Tuning a nanobody against an acyl-ACP thioesterase-like domain

The target is an acyl-ACP thioesterase-like C-terminal domain-containing protein from an unclassified Akkermansia, possibly just one domain of it. The site lies mainly across beta strands and mixes hydrophobic, polar and charged side chains. All structures and binding effects here are computed, so they may be mistaken.

Target sequence: MKNLQPEVREWTAERRDMDSNRHINNAAYLVWALESLPEAWQEEHALIGIHLHFRKESHAGEQMKSLLFRQENLTCHHIMQGDELRAEAVLEWDV

Starting nanobody: EVQLVESGGGVVQPGGSLRLSCVASRINFDDTTMAWYRQTPGNQRDWLATISILGYSFYADSVKGRFTVSRDNAKNTVYLQMNSLRPEDTALYYCRDDSDGYWGQGTLVTVSS

Residues are numbered sequentially along each chain, not by an antibody scheme. Every edit is to the binder, and each mutant is compared with the incumbent, the best design so far.

What happens on changing phenylalanine 58 to arginine and aspartate 98 to isoleucine? Phe58, in CDR2, rests against the target's Phe69, Arg70, Gln71 and Cys76. Asp98, in CDR3, grazes the target's Met80, Asp83 and Leu85.

Result: The mutant is a far poorer predicted binder, with no reliable placement on the target. A charge may suit Phe58's largely hydrophobic patch badly, but either edit could be responsible.

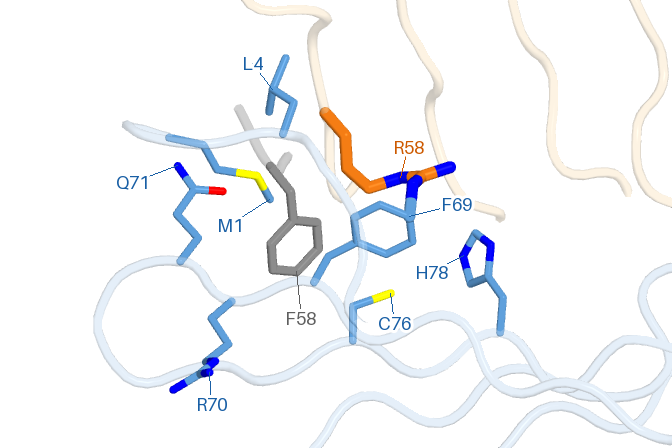
Phenylalanine 58 to arginine near the target's Phe69, Arg70, Gln71 and Cys76, with the old side chain gray, the new one orange and target residues blue. Only one of the repeated predictions is pictured each time, with dashes for its possible hydrogen bonds; the text follows the consensus of the predictions, so the two can differ.

How about tyrosine 59 to serine with aspartate 98 to serine? Tyr59, in CDR2, hydrogen-bonds through its backbone to the target's Gln71, while Asp98 has only its glancing contacts.

Result: This pair comes out ahead in the prediction and becomes the incumbent. Ser59 keeps the backbone bond and adds a side-chain bond to Gln71, while Ser98 removes a negative charge near the target's Asp83. Either could help.

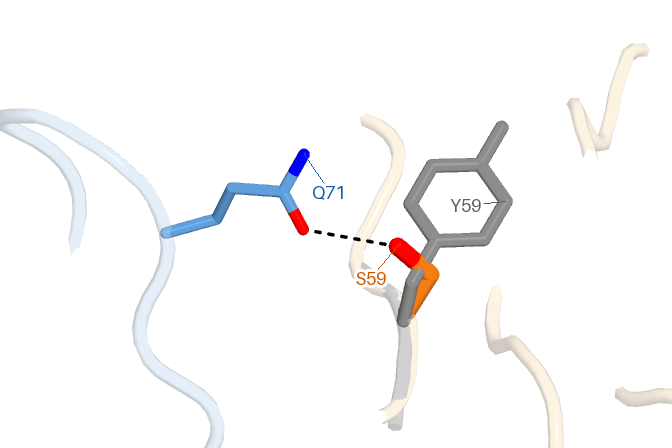
Tyrosine 59 to serine beside the target's Gln71.

What follows from phenylalanine 58 to methionine plus glycine 101 to asparagine? Phe58's patch now includes the target's Leu74, and Gly101, in CDR3, brushes the target's Asp83.

Result: The mutant scores below the incumbent. Met58 keeps most of the patch and Asn101 hydrogen-bonds to Asp83, but the binder's Arg96 loses its salt bridge to that aspartate, and its Thr50 leaves the target's Phe69. These losses may outweigh the gains, though the edits cannot be separated.

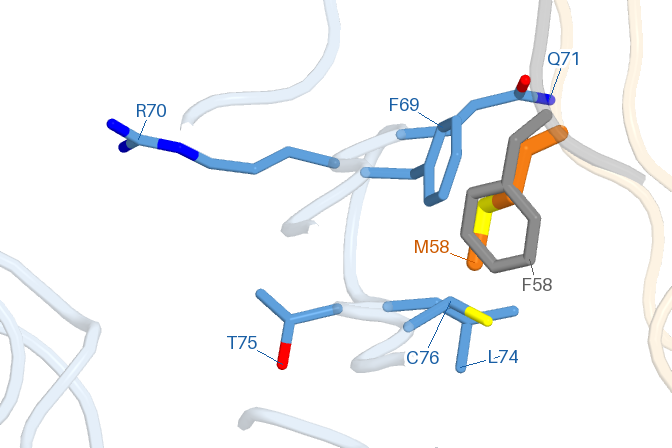
Phenylalanine 58 to methionine among the target's Phe69, Gln71, Leu74 and Cys76.

Leu54, in CDR2, lies against the target's His51. What does leucine 54 to glutamate do?

Result: It yields a better predicted binder, and the edit is kept. Glu54 only skims the target's His51 and Glu88, but the binder's Thr33 gains a hydrogen bond to Glu88 and its Trp47 settles against the target's Pro6. The benefit may be indirect, since Glu54's own contacts do not explain it.

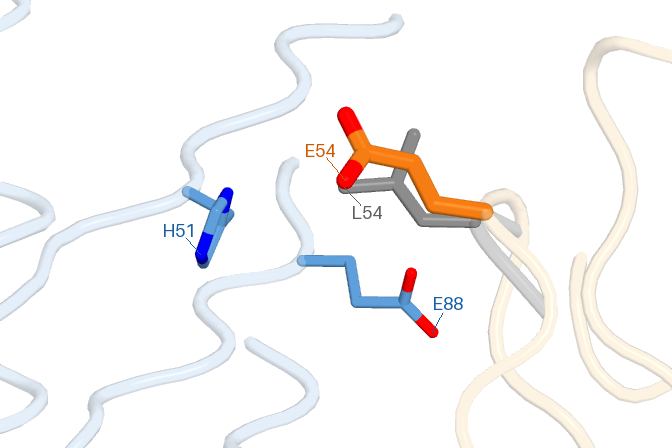
Leucine 54 to glutamate near the target's His51 and Glu88.

Asp100, in CDR3, forms a salt bridge with the target's Arg55 but also sits near its like-charged Glu84. How does aspartate 100 to serine fare?

Result: The prediction is about level, so the incumbent stays. Ser100 merely brushes the target's Asp83. Losing an attraction and a repulsion together may cancel out.

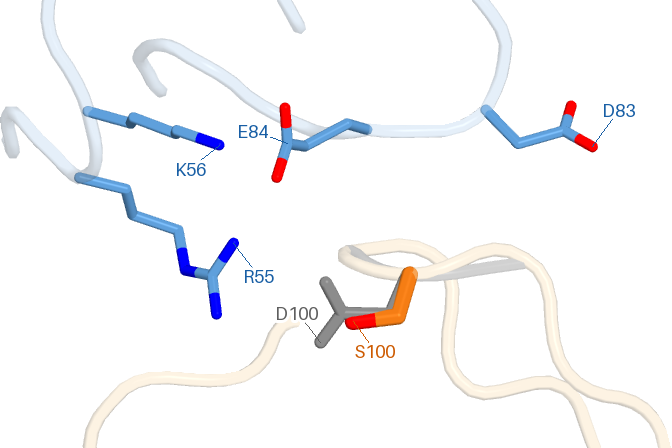
Aspartate 100 to serine near the target's Arg55, Asp83 and Glu84.

What about phenylalanine 58 to leucine? The ring currently covers the target's Phe69, Arg70, Gln71, Leu74, Thr75 and Cys76.

Result: The mutant scores about even and is not adopted. Leu58 reaches the same residues. Some neighbouring packing is lost, while the binder's Lys64 gains a salt bridge to the target's Glu72. A bulky hydrophobic side chain apparently serves here without being aromatic.

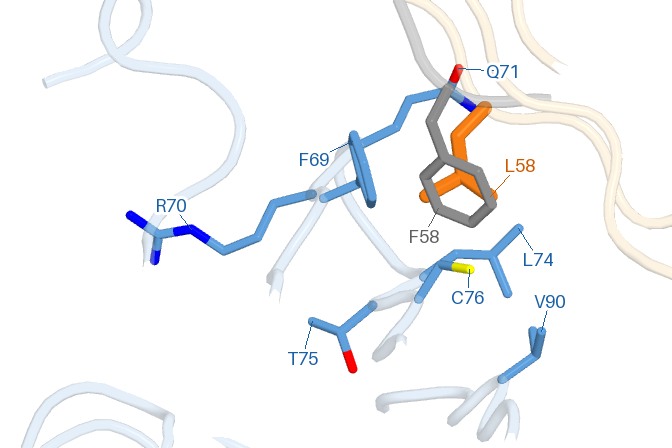
Phenylalanine 58 to leucine against the target's Phe69, Gln71, Leu74 and Cys76.

Ser57, in CDR2, makes faint contact with the target's Gln71. What comes of serine 57 to arginine?

Result: Predicted binding hardly moves, and Ser57 stays. Arginine makes the same faint contact, suggesting that this side chain points away from the interface.

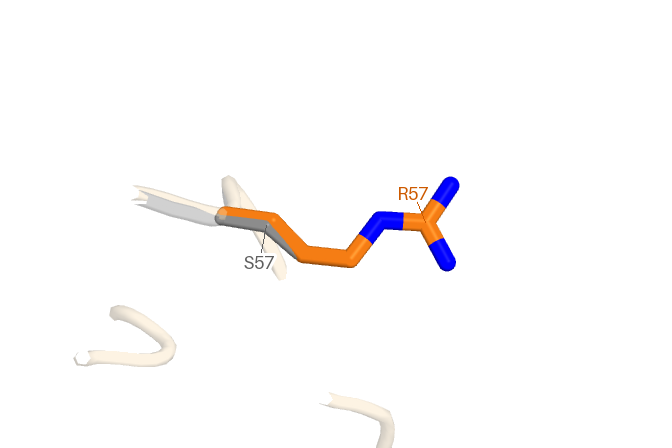
Serine 57 to arginine, with no target residue near enough to draw.

How does aspartate 31 to glutamate combine with glycine 101 to arginine? Asp31, in CDR1, hydrogen-bonds to the target's His53 and holds its Arg55 through packing, a salt bridge and a backbone bond. Gly101 grazes the target's Asp83.

Result: The combination comes out behind in the prediction. Glu31 keeps the hydrogen bonds but loses the salt bridge and packing, and Arg101 gains nothing. The binder's Ser99 lets go of Arg55, and its Arg96 again loses Asp83. A side chain at 101 may disturb that pairing, but neither edit is tested alone.

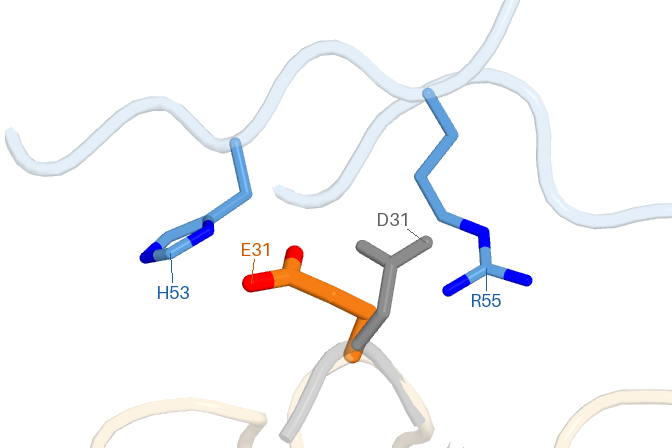
Aspartate 31 to glutamate beside the target's His53 and Arg55.

And aspartate 31 to serine, at that same contact with the target's His53 and Arg55?

Result: The mutant scores level with the incumbent, which stands. Ser31 retains only the backbone bond to Arg55, while the binder's Glu54 gains a hydrogen bond to the target's His51. Asp31's salt bridge seems dispensable, or its loss is compensated.

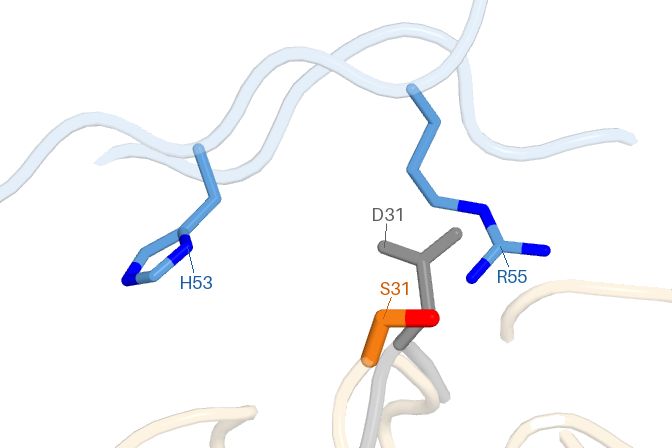
Aspartate 31 to serine beside the target's His53 and Arg55.

Ser98 lightly touches the target's Met80, Asp83 and Leu85. What is the effect of serine 98 to arginine?

Result: This is a poorer predicted binder. Arg98 also reaches toward the target's Leu67 and His78, but makes no firm contact and no salt bridge. A long, charged side chain may be awkward in these partly hydrophobic surroundings.

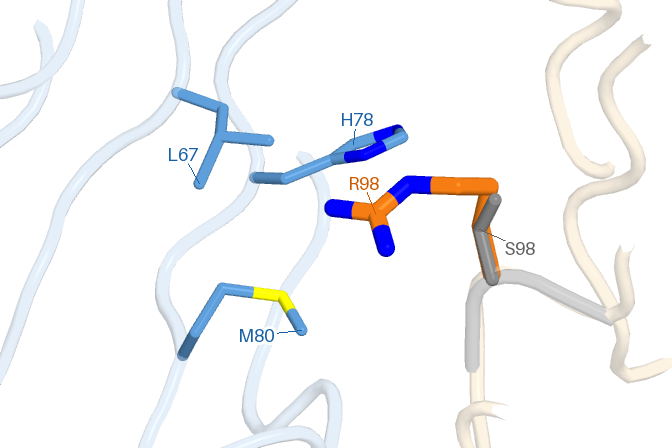
Serine 98 to arginine near the target's Leu67, His78 and Met80.

Phe58 still spans the patch around the target's Phe69, Leu74 and Cys76. Where does phenylalanine 58 to threonine lead?

Result: It falls far behind in the prediction, with no dependable bound arrangement. Threonine is probably too small and polar to cover what leucine could.

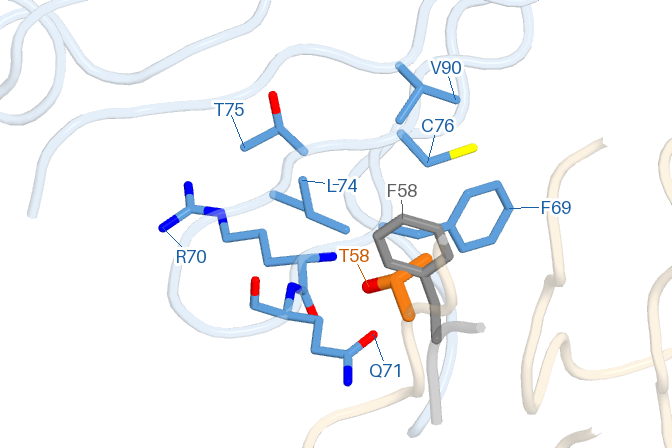
Phenylalanine 58 to threonine by the target's Phe69, Leu74 and Cys76.

Thr33, in CDR1, lies against the target's His78 and hydrogen-bonds to it and to Glu88. What does threonine 33 to proline bring?

Result: The mutant scores above the incumbent and replaces it. Pro33 gives up those bonds but nestles against the target's His78, Leu85 and Glu88. The binder's Glu54 now packs against and hydrogen-bonds to the target's His51, although its Ser99 and Asp100 lose contacts with the target's Arg55. Snug packing, and perhaps a stiffer loop, seem to outweigh the lost polar bonds.

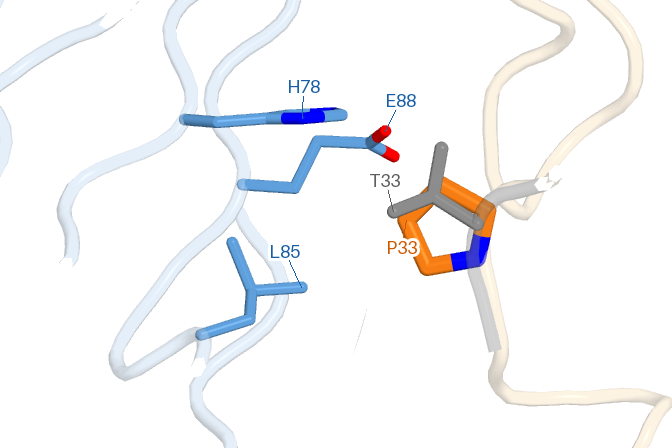
Threonine 33 to proline against the target's His78, Leu85 and Glu88.

What if phenylalanine 58 to serine is paired with serine 98 to phenylalanine? Phe58 covers its usual patch, and Ser98 skims the target's His78, Met80, Asp83 and Leu85.

Result: The prediction puts this mutant far behind and cannot place it confidently. The threonine result suggests that Ser58 could be enough to explain this, but Phe98 may contribute.

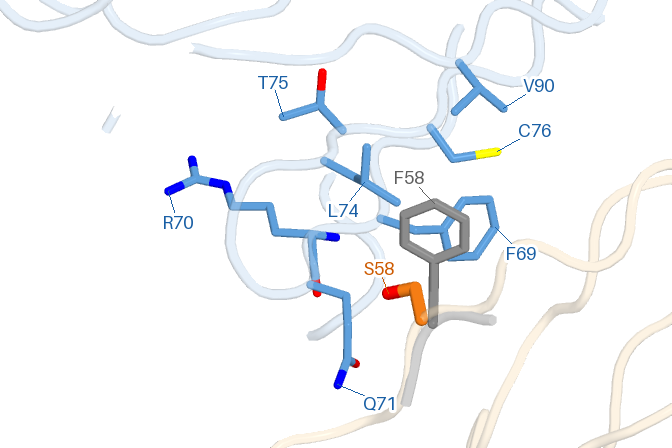
Phenylalanine 58 to serine, overlaid on the incumbent's pose near the target's Phe69, Leu74 and Cys76.

Ser52, in CDR2, makes slight contact with the target's Glu88 and Val90. How does serine 52 to lysine turn out?

Result: It is a far poorer predicted binder, and no trustworthy complex emerges. Despite the nearby negative charge, there is probably no room for lysine. A lightly touching residue can still occupy a tight space.

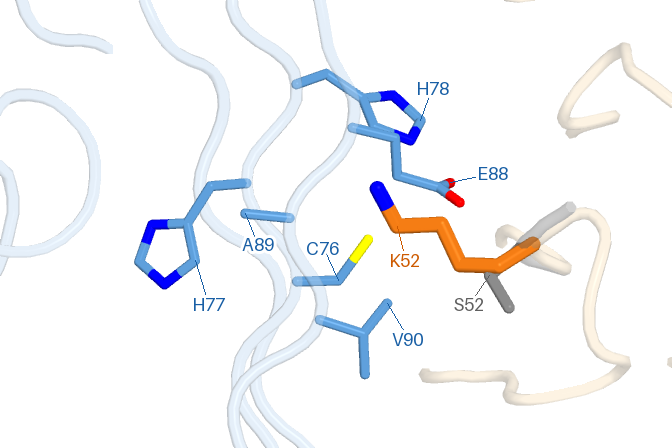
Serine 52 to lysine, overlaid on the incumbent's pose near the target's Cys76, His78, Glu88 and Val90.

Phe58's patch includes the target's positively charged Arg70 as well as Phe69, Leu74 and Cys76. What does phenylalanine 58 to aspartate do there?

Result: The mutant scores far below the incumbent, and the binder shifts. Asp58 packs only against Phe69 and Arg70, hydrogen-bonding to the latter's backbone without a salt bridge. The binder's Ser57 takes over Ser59's backbone bond to the target's Gln71. A short, charged side chain likely leaves the hydrophobic surface poorly covered.

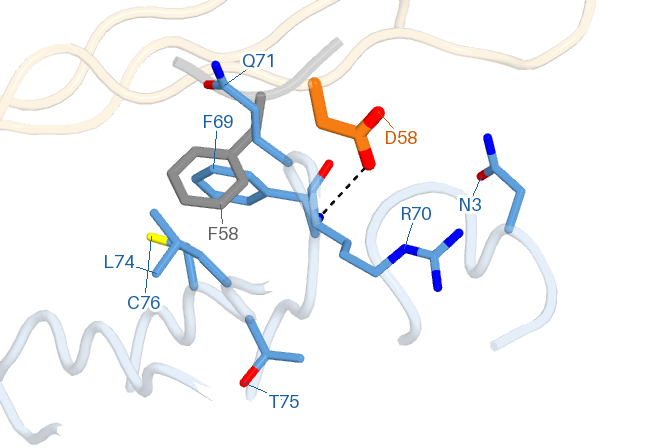
Phenylalanine 58 to aspartate near the target's Phe69, Arg70 and Gln71.

How about serine 57 to threonine, at the position that grazes the target's Gln71?

Result: The two designs are about tied in the prediction, so the incumbent remains. Thr57 touches just as lightly, consistent with a tolerant position.

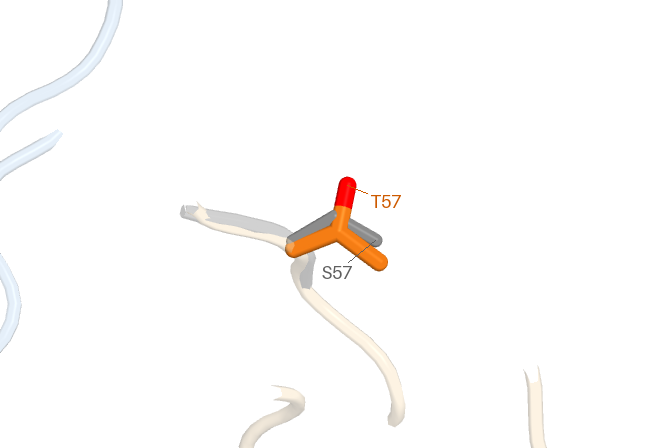
Serine 57 to threonine, with no target residue within drawing range.

The overall best carries threonine 33 to proline, leucine 54 to glutamate, tyrosine 59 to serine and aspartate 98 to serine. It is a far better predicted binder than the start, with a confidently modelled interface.

Final sequence: EVQLVESGGGVVQPGGSLRLSCVASRINFDDTPMAWYRQTPGNQRDWLATISIEGYSFSADSVKGRFTVSRDNAKNTVYLQMNSLRPEDTALYYCRDSSDGYWGQGTLVTVSS

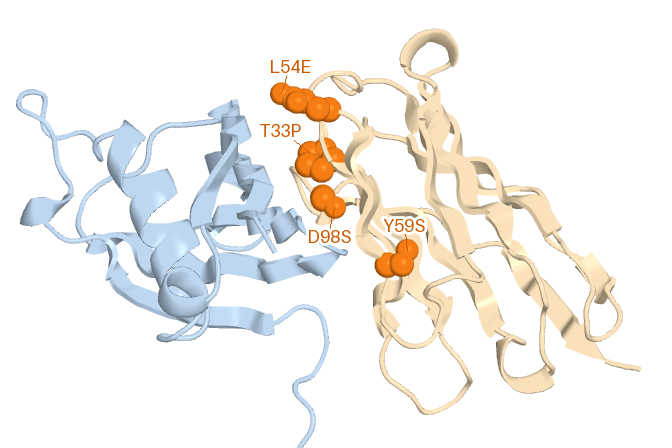
The final complex, with the target pale blue, the binder pale orange and side chains that differ from the start as orange spheres.

The predictions favor a bulky hydrophobic residue, phenylalanine or leucine, at binder position 58, covering the target's Phe69, Leu74 and Cys76. They favor proline at binder position 33, against the target's His78, Leu85 and Glu88, and glutamate at 54, which ends up hydrogen-bonded to the target's His51 and His53. Serines at binder positions 59 and 98 are favored as a pair, with 59 holding the target's Gln71 through its backbone. The binder's Trp47, Ile53 and Tyr56 add packing and its Arg96 pairs with the target's Asp83, though none of these is varied.

Binder positions 31, 57 and 100 tolerate the single edits tried. The predictions argue against small polar or charged residues at 58, long charged ones at 52 and 98, and, less certainly, replacing the glycine at 101.